A lysine on a loop near the N-terminus stood out at this site on the AraC-type arabinose-binding/dimerisation domain-containing protein, sitting between acidic and aromatic side chains of an antibody Fv. All structures and outcomes here came from prediction, and real binding may differ.

Target sequence: MPRLIASPTVVQAAGNKPKRIEEFVGRVNTQTEGVSVARMKSPPGWIEPGQRPDFEEITVVLQGTVRVHHEAGVLEVPAGQAVITAPGEWVKYETPDGAEYIAICLPAFSPDTVHRDETP

Starting Fv: VH: EVQLVESGGGVVQPGGSLRLSCVASGFTISGYIMNWVRQAPGKGLEWVAFVTTSRGIAYYAESVRGRFTISRDDSKNTVFLQMDSLRPEDTAIYYCAKDSYQAGNYNSGDYFDHWGQGTLVTVSS VL: QSALTQPASVSGSPGQSITISCTGTTSDIELYNFVSWYQQHPGKAPKAIIFDVSKRPSGISNRFSGSKFGNTASLTISGLQAEDEADYYCAAAEIWGGLLFGGGTKVTVL

This is the structural model for those sequences.
Amino acid sequence: MPRLIASPTVVQAAGNKPKRIEEFVGRVNTQTEGVSVARMKSPPGWIEPGQRPDFEEITVVLQGTVRVHHEAGVLEVPAGQAVITAPGEWVKYETPDGAEYIAICLPAFSPDTVHRDETP
Amino acid sequence: EVQLVESGGGVVQPGGSLRLSCVASGFTISGYIMNWVRQAPGKGLEWVAFVTTSRGIAYYAESVRGRFTISRDDSKNTVFLQMDSLRPEDTAIYYCAKDSYQAGNYNSGDYFDHWGQGTLVTVSS
Amino acid sequence: QSALTQPASVSGSPGQSITISCTGTTSDIELYNFVSWYQQHPGKAPKAIIFDVSKRPSGISNRFSGSKFGNTASLTISGLQAEDEADYYCAAAEIWGGLLFGGGTKVTVL
Repeated sequence: MPRLIASPTVVQAAGNKPKRIEEFVGRVNTQTEGVSVARMKSPPGWIEPGQRPDFEEITVVLQGTVRVHHEAGVLEVPAGQAVITAPGEWVKYETPDGAEYIAICLPAFSPDTVHRDETP
Repeated sequence: EVQLVESGGGVVQPGGSLRLSCVASGFTISGYIMNWVRQAPGKGLEWVAFVTTSRGIAYYAESVRGRFTISRDDSKNTVFLQMDSLRPEDTAIYYCAKDSYQAGNYNSGDYFDHWGQGTLVTVSS
Repeated sequence: QSALTQPASVSGSPGQSITISCTGTTSDIELYNFVSWYQQHPGKAPKAIIFDVSKRPSGISNRFSGSKFGNTASLTISGLQAEDEADYYCAAAEIWGGLLFGGGTKVTVL
């Protein structure tokens, strides 16, 4: 039986500026552990601490550009493109000009599994 | 030393136009978000507009949307505010302000860390 | 759009501590830690004195401190001095961009 997700739950975002995270599927809105799916509206000048998550993350960019810092350099992901980051990979996300994107985590995002760098 | 110097203010009639400039020194504006903030005489601060870093995307307060245009020329280290269809309520000191955001630097905070001294715009009949 | 509410004025004597309140919505203040405070002397540009609720920019006296509780941010000036007489504005980062400023508080040193 198909199940309608009538509305997302807005959840707290990390980073230096207010970013809107709408979780449609995941640990908060649907008590789902196998995957999370969220729509991100990220303002210009947003950046978060680096992270080394236990989960795989797929980011599909709908508008703007997501900048992905990684150990070997920097990847720019414009609208119409996507990026996959593997579990245990160090990454740091940034949206210098703003972006709207879908983030999918496998297993579902958790504060306990994201492993963000210490904030000074 | 970081400096922001605004110019282009003056007296205009309602419906008129002015173009403000903000010249930066002590840093290059490329990579930074730049803002205009205004203050009507005897009143508080009101954010007007900002322009983003590399792609130069503009955002506006509702009170000025459709009448004002913010832009940047990184080769001249200058931010502009084109003000059209001016109204008496646009009378204010206009400040240029730098967002604290630095690319790649999570710890730069979220505030306006440098301000110019402002340029006065008076709209009167 | 909600406005941030500040008292119109606060006064104190030299050496006292004063506190300026800044009340907003849950999305302006309670949920996020992006409150900044600006000092403005007459005829001068604003100057940032607090960011991210409680952090001080380089060169700002530790007499200035910030905090929040619920939907209210607070600026405290300890050891009040004559040069602290100025207008003070709180600001909250908006989700859609820019800063939402409070109406300002005039501090008078008696």

HC and LC mark the binder's heavy and light chains, and numbering is sequential along each chain.

In the starting design, target K17 formed salt bridges with HC D99 and D110, while LC F34 lay along its loop. Target P44 nestled against HC I33, F50, T52 and Y59, and CDR-H2 hydrogen-bonded to target D97. CDR-H3 reached across target I47 to the strand carrying K92 and E94.

Following LC F34->L, the target was predicted to be bound far worse than by the starting design. The CDR-L1 phenylalanine had covered target G15, N16, K17 and P18, and leucine reached all but G15. That small difference hardly explains the loss, but a flat ring may fit against the loop's backbone and proline better than a branched side chain.

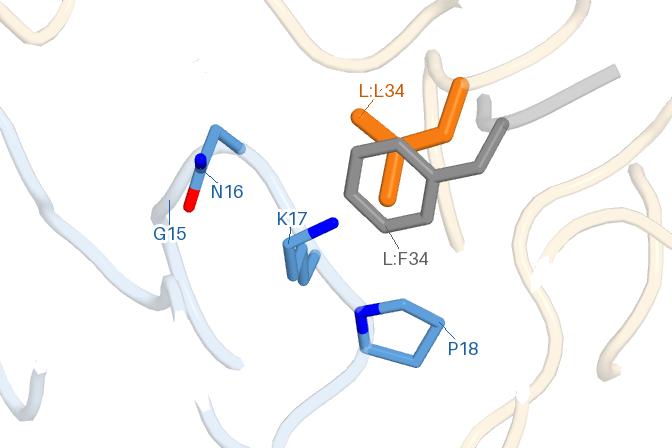
LC F34->L beside target G15, N16, K17 and P18, with the old side chain gray, the new one orange and target residues blue. Only one of the repeated predictions is pictured each time, with dashes for its possible hydrogen bonds; some don't hold up in repeat predictions, and the text doesn't count them.

With HC F50->M + HC G104->Y + HC D110->E + LC F34->E introduced, predicted affinity fell steeply. HC M50 still met target P44, and HC E110 still paired with K17. In CDR-H3, Y104 reached target R67, H69 and V74 and kept the glycine's backbone hydrogen bond to E94, but not the one to K92. LC E34 bonded to the backbone of target K17 and gave up G15 and P18, while HC D99 lost its salt bridge. The new contacts apparently did not make up for the old, though no edit could be singled out.

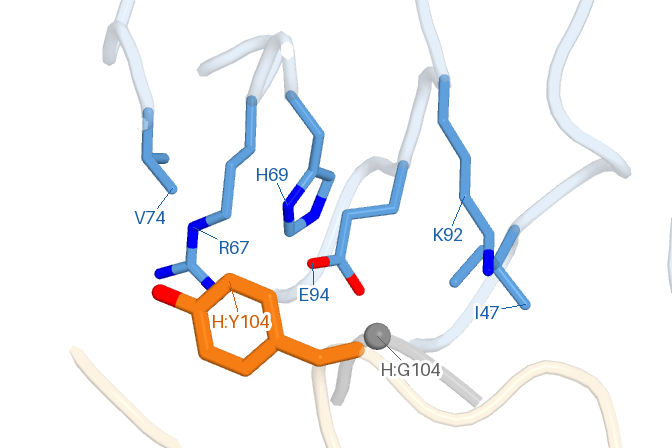
HC G104->Y among target I47, R67, H69, V74, K92 and E94.

In modelled binding, the HC T52->Y + HC D99->S + HC Y101->S + HC D110->H variant was severely impaired. It could not be placed reliably, so only the old contacts offered clues. The edits removed both acidic partners of target K17 and the HC T52 hydroxyl that bonded to D97. They also removed HC Y101, which had rested on target G45, I47 and P96 and bonded to E94.

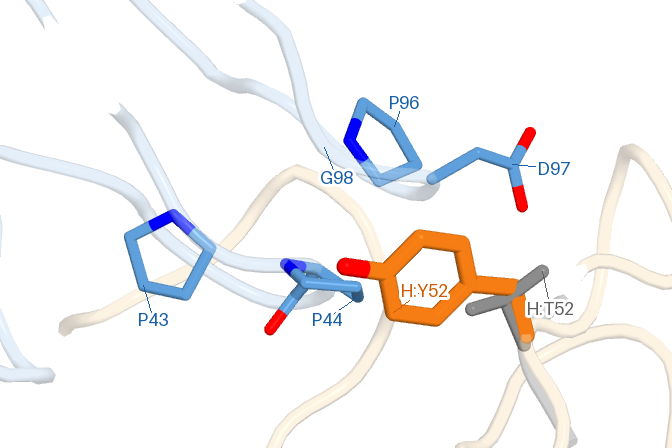
HC T52->Y laid onto the earlier design's pose, near target P44, P96 and D97.

For HC D99->Q + HC A103->Y + HC Y106->F + LC F34->D, the computed result was a large loss of binding, again with no trustworthy placement. Glutamine could not supply the charge of HC D99, and aspartate replaced the LC ring beside target K17 and P18. HC A103, which had only grazed target R67 and E94, became bulky, while HC Y106 lost its hydroxyl near I47, E48 and P49. Any of these could have contributed.

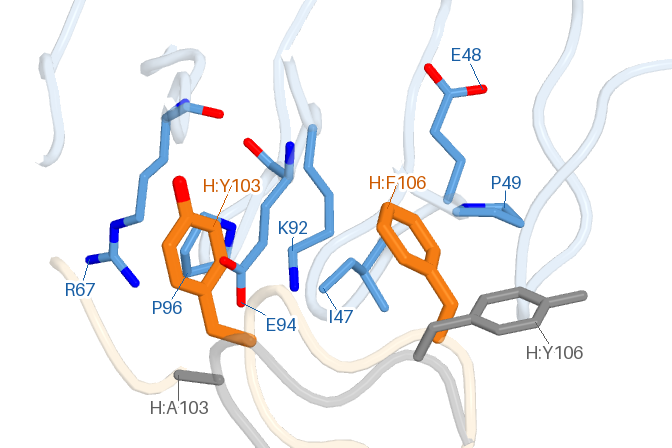
HC Y106->F + HC A103->Y laid onto the earlier design's pose, with target I47, E48, P49, R67 and E94.

The predicted grip of the HC Y106->V variant tightened, and it became the working design. The CDR-H3 tyrosine had spanned target I47, E48 and P49, whereas valine touched only I47. Elsewhere, HC T53 stopped bonding to target D97, and LC W96 traded K41 for G98. The contacts alone did not explain the gain, although a compact hydrophobic side chain may sit more comfortably against the isoleucine.

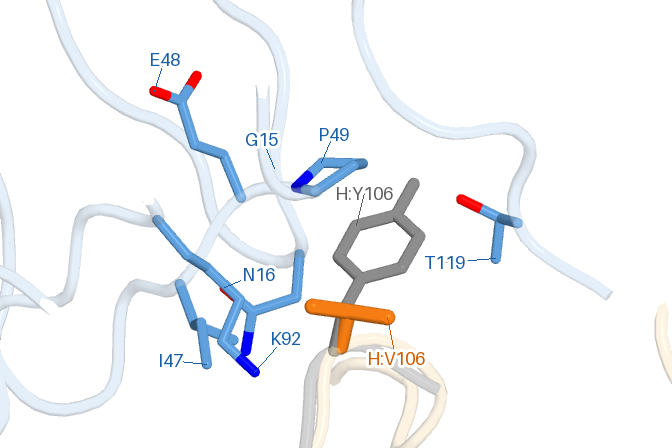
HC Y106->V near target I47, E48 and P49.

Under HC F50->Y + HC R55->I + HC G109->D, predicted binding suffered badly. HC Y50 stayed against target P44, but I55 lost the arginine's contact and backbone hydrogen bond with D97. HC D109 found no lasting partner where glycine had brushed target N16. The binder shifted, making some new contacts but breaking the links from HC D99 to target K17, HC Y101 to E94 and HC G104 to K92. Those CDR-H3 losses plausibly accounted for much of the drop.

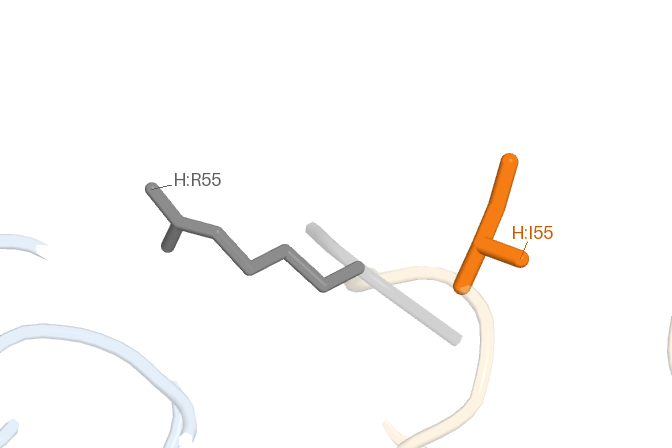
HC R55->I with the old binder laid onto the new pose, where no target residue is close enough to be drawn.

After HC T52->Y alone, the target was expected to be bound much more weakly than by the working design, and no dependable arrangement emerged. This CDR-H2 threonine had fitted against target P44 and D97, hydrogen-bonding to the latter. Tyrosine also has a hydroxyl, but carries it on a large ring that probably could not fit there. This edit might have sufficed to spoil the earlier combination containing it.

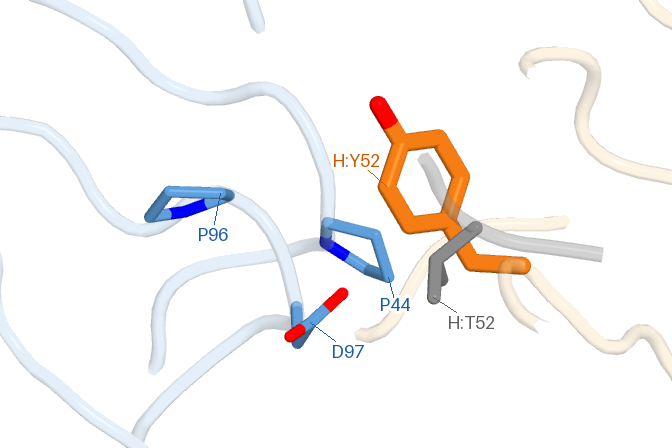
HC T52->Y beside target P44, P96 and D97.

With HC I33->D + HC G56->R + HC G109->K, modelled affinity dropped sharply, and the binder's position was left uncertain. The CDR-H1 edit put a charge where isoleucine had met the nonpolar ring of target P44. Long basic side chains replaced glycines that had skimmed target D97 and N16. Burying a charge and crowding the loops were both possible causes.

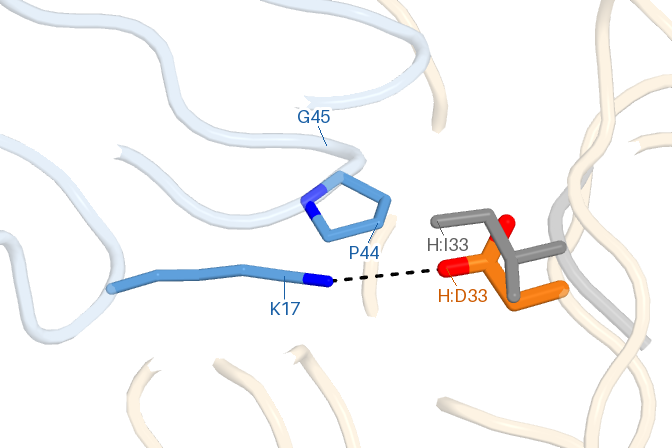
HC I33->D near target K17, P44 and G45.

The HC S54->R + HC R55->Y + LC F34->S variant was impaired in predicted binding. HC S54 had hydrogen-bonded to target R67, and its replacement gained a salt bridge with E76 but brought a like charge close to R67. HC Y55 touched target D97 without the former backbone bond. LC S34 made only glancing contact with target N16, leaving K17 and P18, and the HC D99 salt bridge disappeared. Charge repulsion and the missing ring may both have counted.

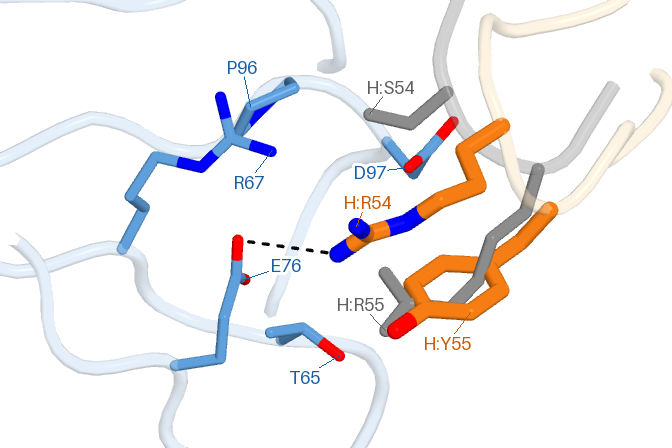
HC S54->R + HC R55->Y with target R67, E76 and D97.

For HC F50->L + HC R55->H + HC D110->E, the calculation gave a gain in binding, and all three edits entered the working design. HC H55 kept the backbone bond to target D97 and added a side-chain hydrogen bond, perhaps because the shorter histidine placed a donor near the carboxylate. HC L50 maintained contact with target P44, and HC E110 maintained the salt bridge to K17. Histidine was a plausible source of the gain, but was not tested alone.

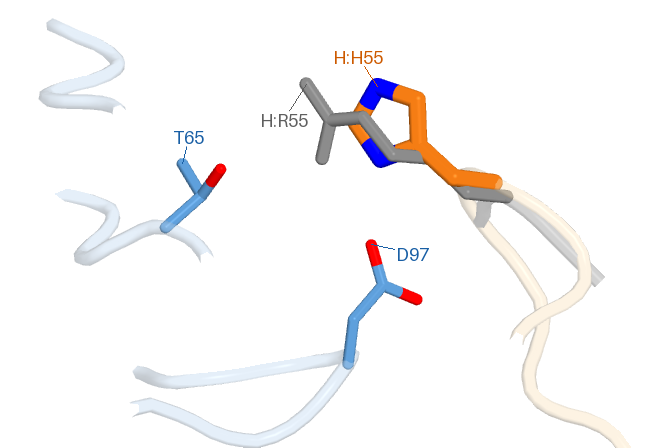
HC R55->H near target T65 and D97.

The modelled hold of HC Q102->R + HC N105->R + HC E110->A + LC I95->V on the target tightened, making this the working design. In CDR-L3, valine reached target R20 and K41 as well as P18, which isoleucine had already touched. HC position 102 stayed clear of the target, and 105 still only brushed I47. HC A110 gave up its salt bridge to target K17, while HC D99 kept its own and HC S54 bonded to R67. The second acid was evidently dispensable here, although the credit could not be divided among the edits.

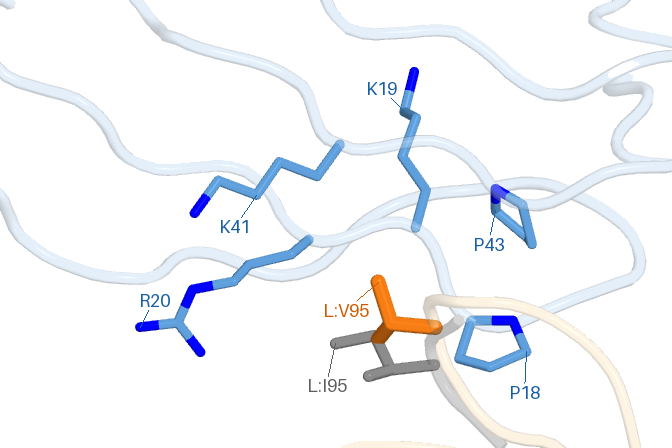
LC I95->V with target P18, R20 and K41.

As for HC R105->I, predicted binding was essentially unaffected, and arginine stayed. Both side chains merely grazed target I47, suggesting that this CDR-H3 position was too peripheral for charge or hydrophobicity to matter much.

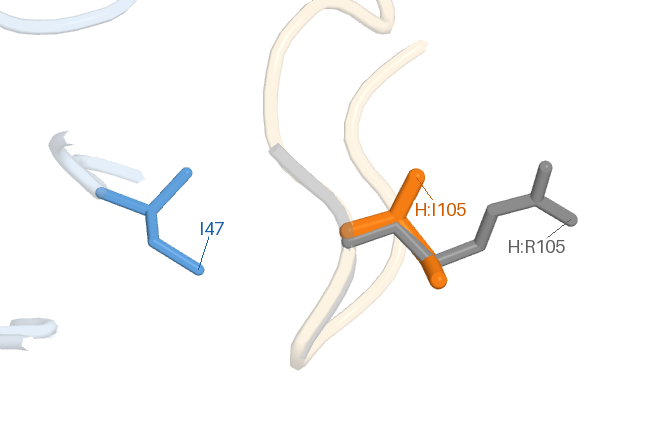
HC R105->I beside target I47.

Following LC Y32->G, the target was predicted to be bound about as well as before, and the edit was not kept. The CDR-L1 tyrosine had lain against target P18 and K19 and bonded to the K19 backbone, while glycine made no persistent contact. Those interactions apparently added little, for reasons the contacts did not reveal.

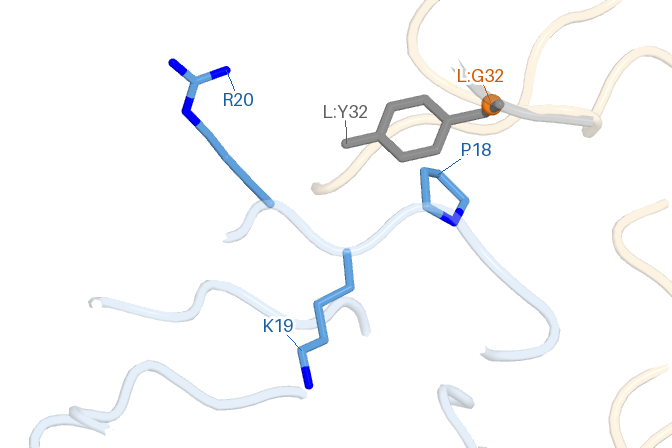
LC Y32->G near target P18, K19 and R20.

With HC N107->D introduced, computed affinity held roughly steady, and asparagine was retained. Its faint contact with target T119 and P120 vanished, while neighbouring HC S108 gained a hydrogen bond to target N16. Changes at this CDR-H3 edge may have been minor or may have cancelled out.

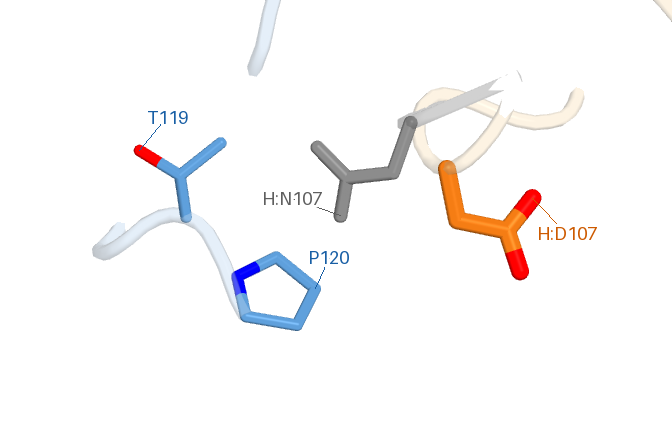
HC N107->D near target T119 and P120.

The best design overall carried HC F50->L + HC R55->H + HC Q102->R + HC N105->R + HC Y106->V + HC D110->A + LC I95->V. It was predicted to bind far better than the start, with a confidently modelled interface in which HC V106 touched target E48 and P49 as well as I47.

Final Fv: VH: EVQLVESGGGVVQPGGSLRLSCVASGFTISGYIMNWVRQAPGKGLEWVALVTTSHGIAYYAESVRGRFTISRDDSKNTVFLQMDSLRPEDTAIYYCAKDSYRAGRVNSGAYFDHWGQGTLVTVSS VL: QSALTQPASVSGSPGQSITISCTGTTSDIELYNFVSWYQQHPGKAPKAIIFDVSKRPSGISNRFSGSKFGNTASLTISGLQAEDEADYYCAAAEVWGGLLFGGGTKVTVL

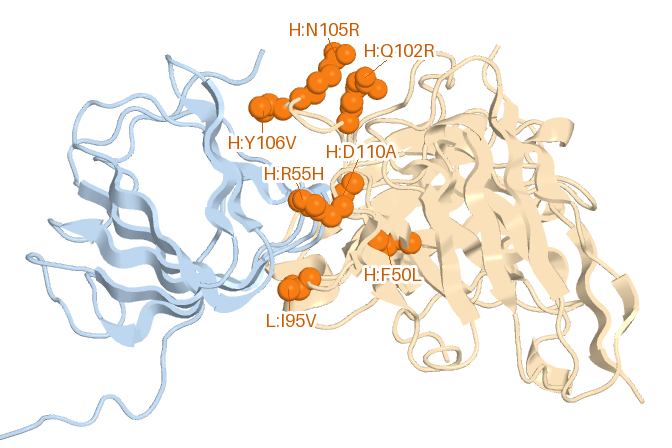
The final complex, with the target pale blue, the binder pale orange and side chains that differ from the start as orange spheres.

At the target's K17 and P18 loop, the predictions favored an aromatic LC F34 and an acidic HC D99, with LC V95 alongside. Every variant that lost the D99 salt bridge fared worse, though always amid other changes. Target P44 suited hydrophobic neighbours such as HC I33 and L50, while D97 and R67 suited compact hydrogen-bonding partners, HC T52, H55 and S54. Along target I47, K92 and E94, the favored set was HC Y101, the backbone of G104 and a small hydrophobic V106. HC 105, HC 107 and LC 32 tolerated the changes tried. The clearest things to avoid were a bulky ring at HC 52 and loss of the ring at LC 34, with weaker evidence against a charge beside target P44 or an arginine beside R67.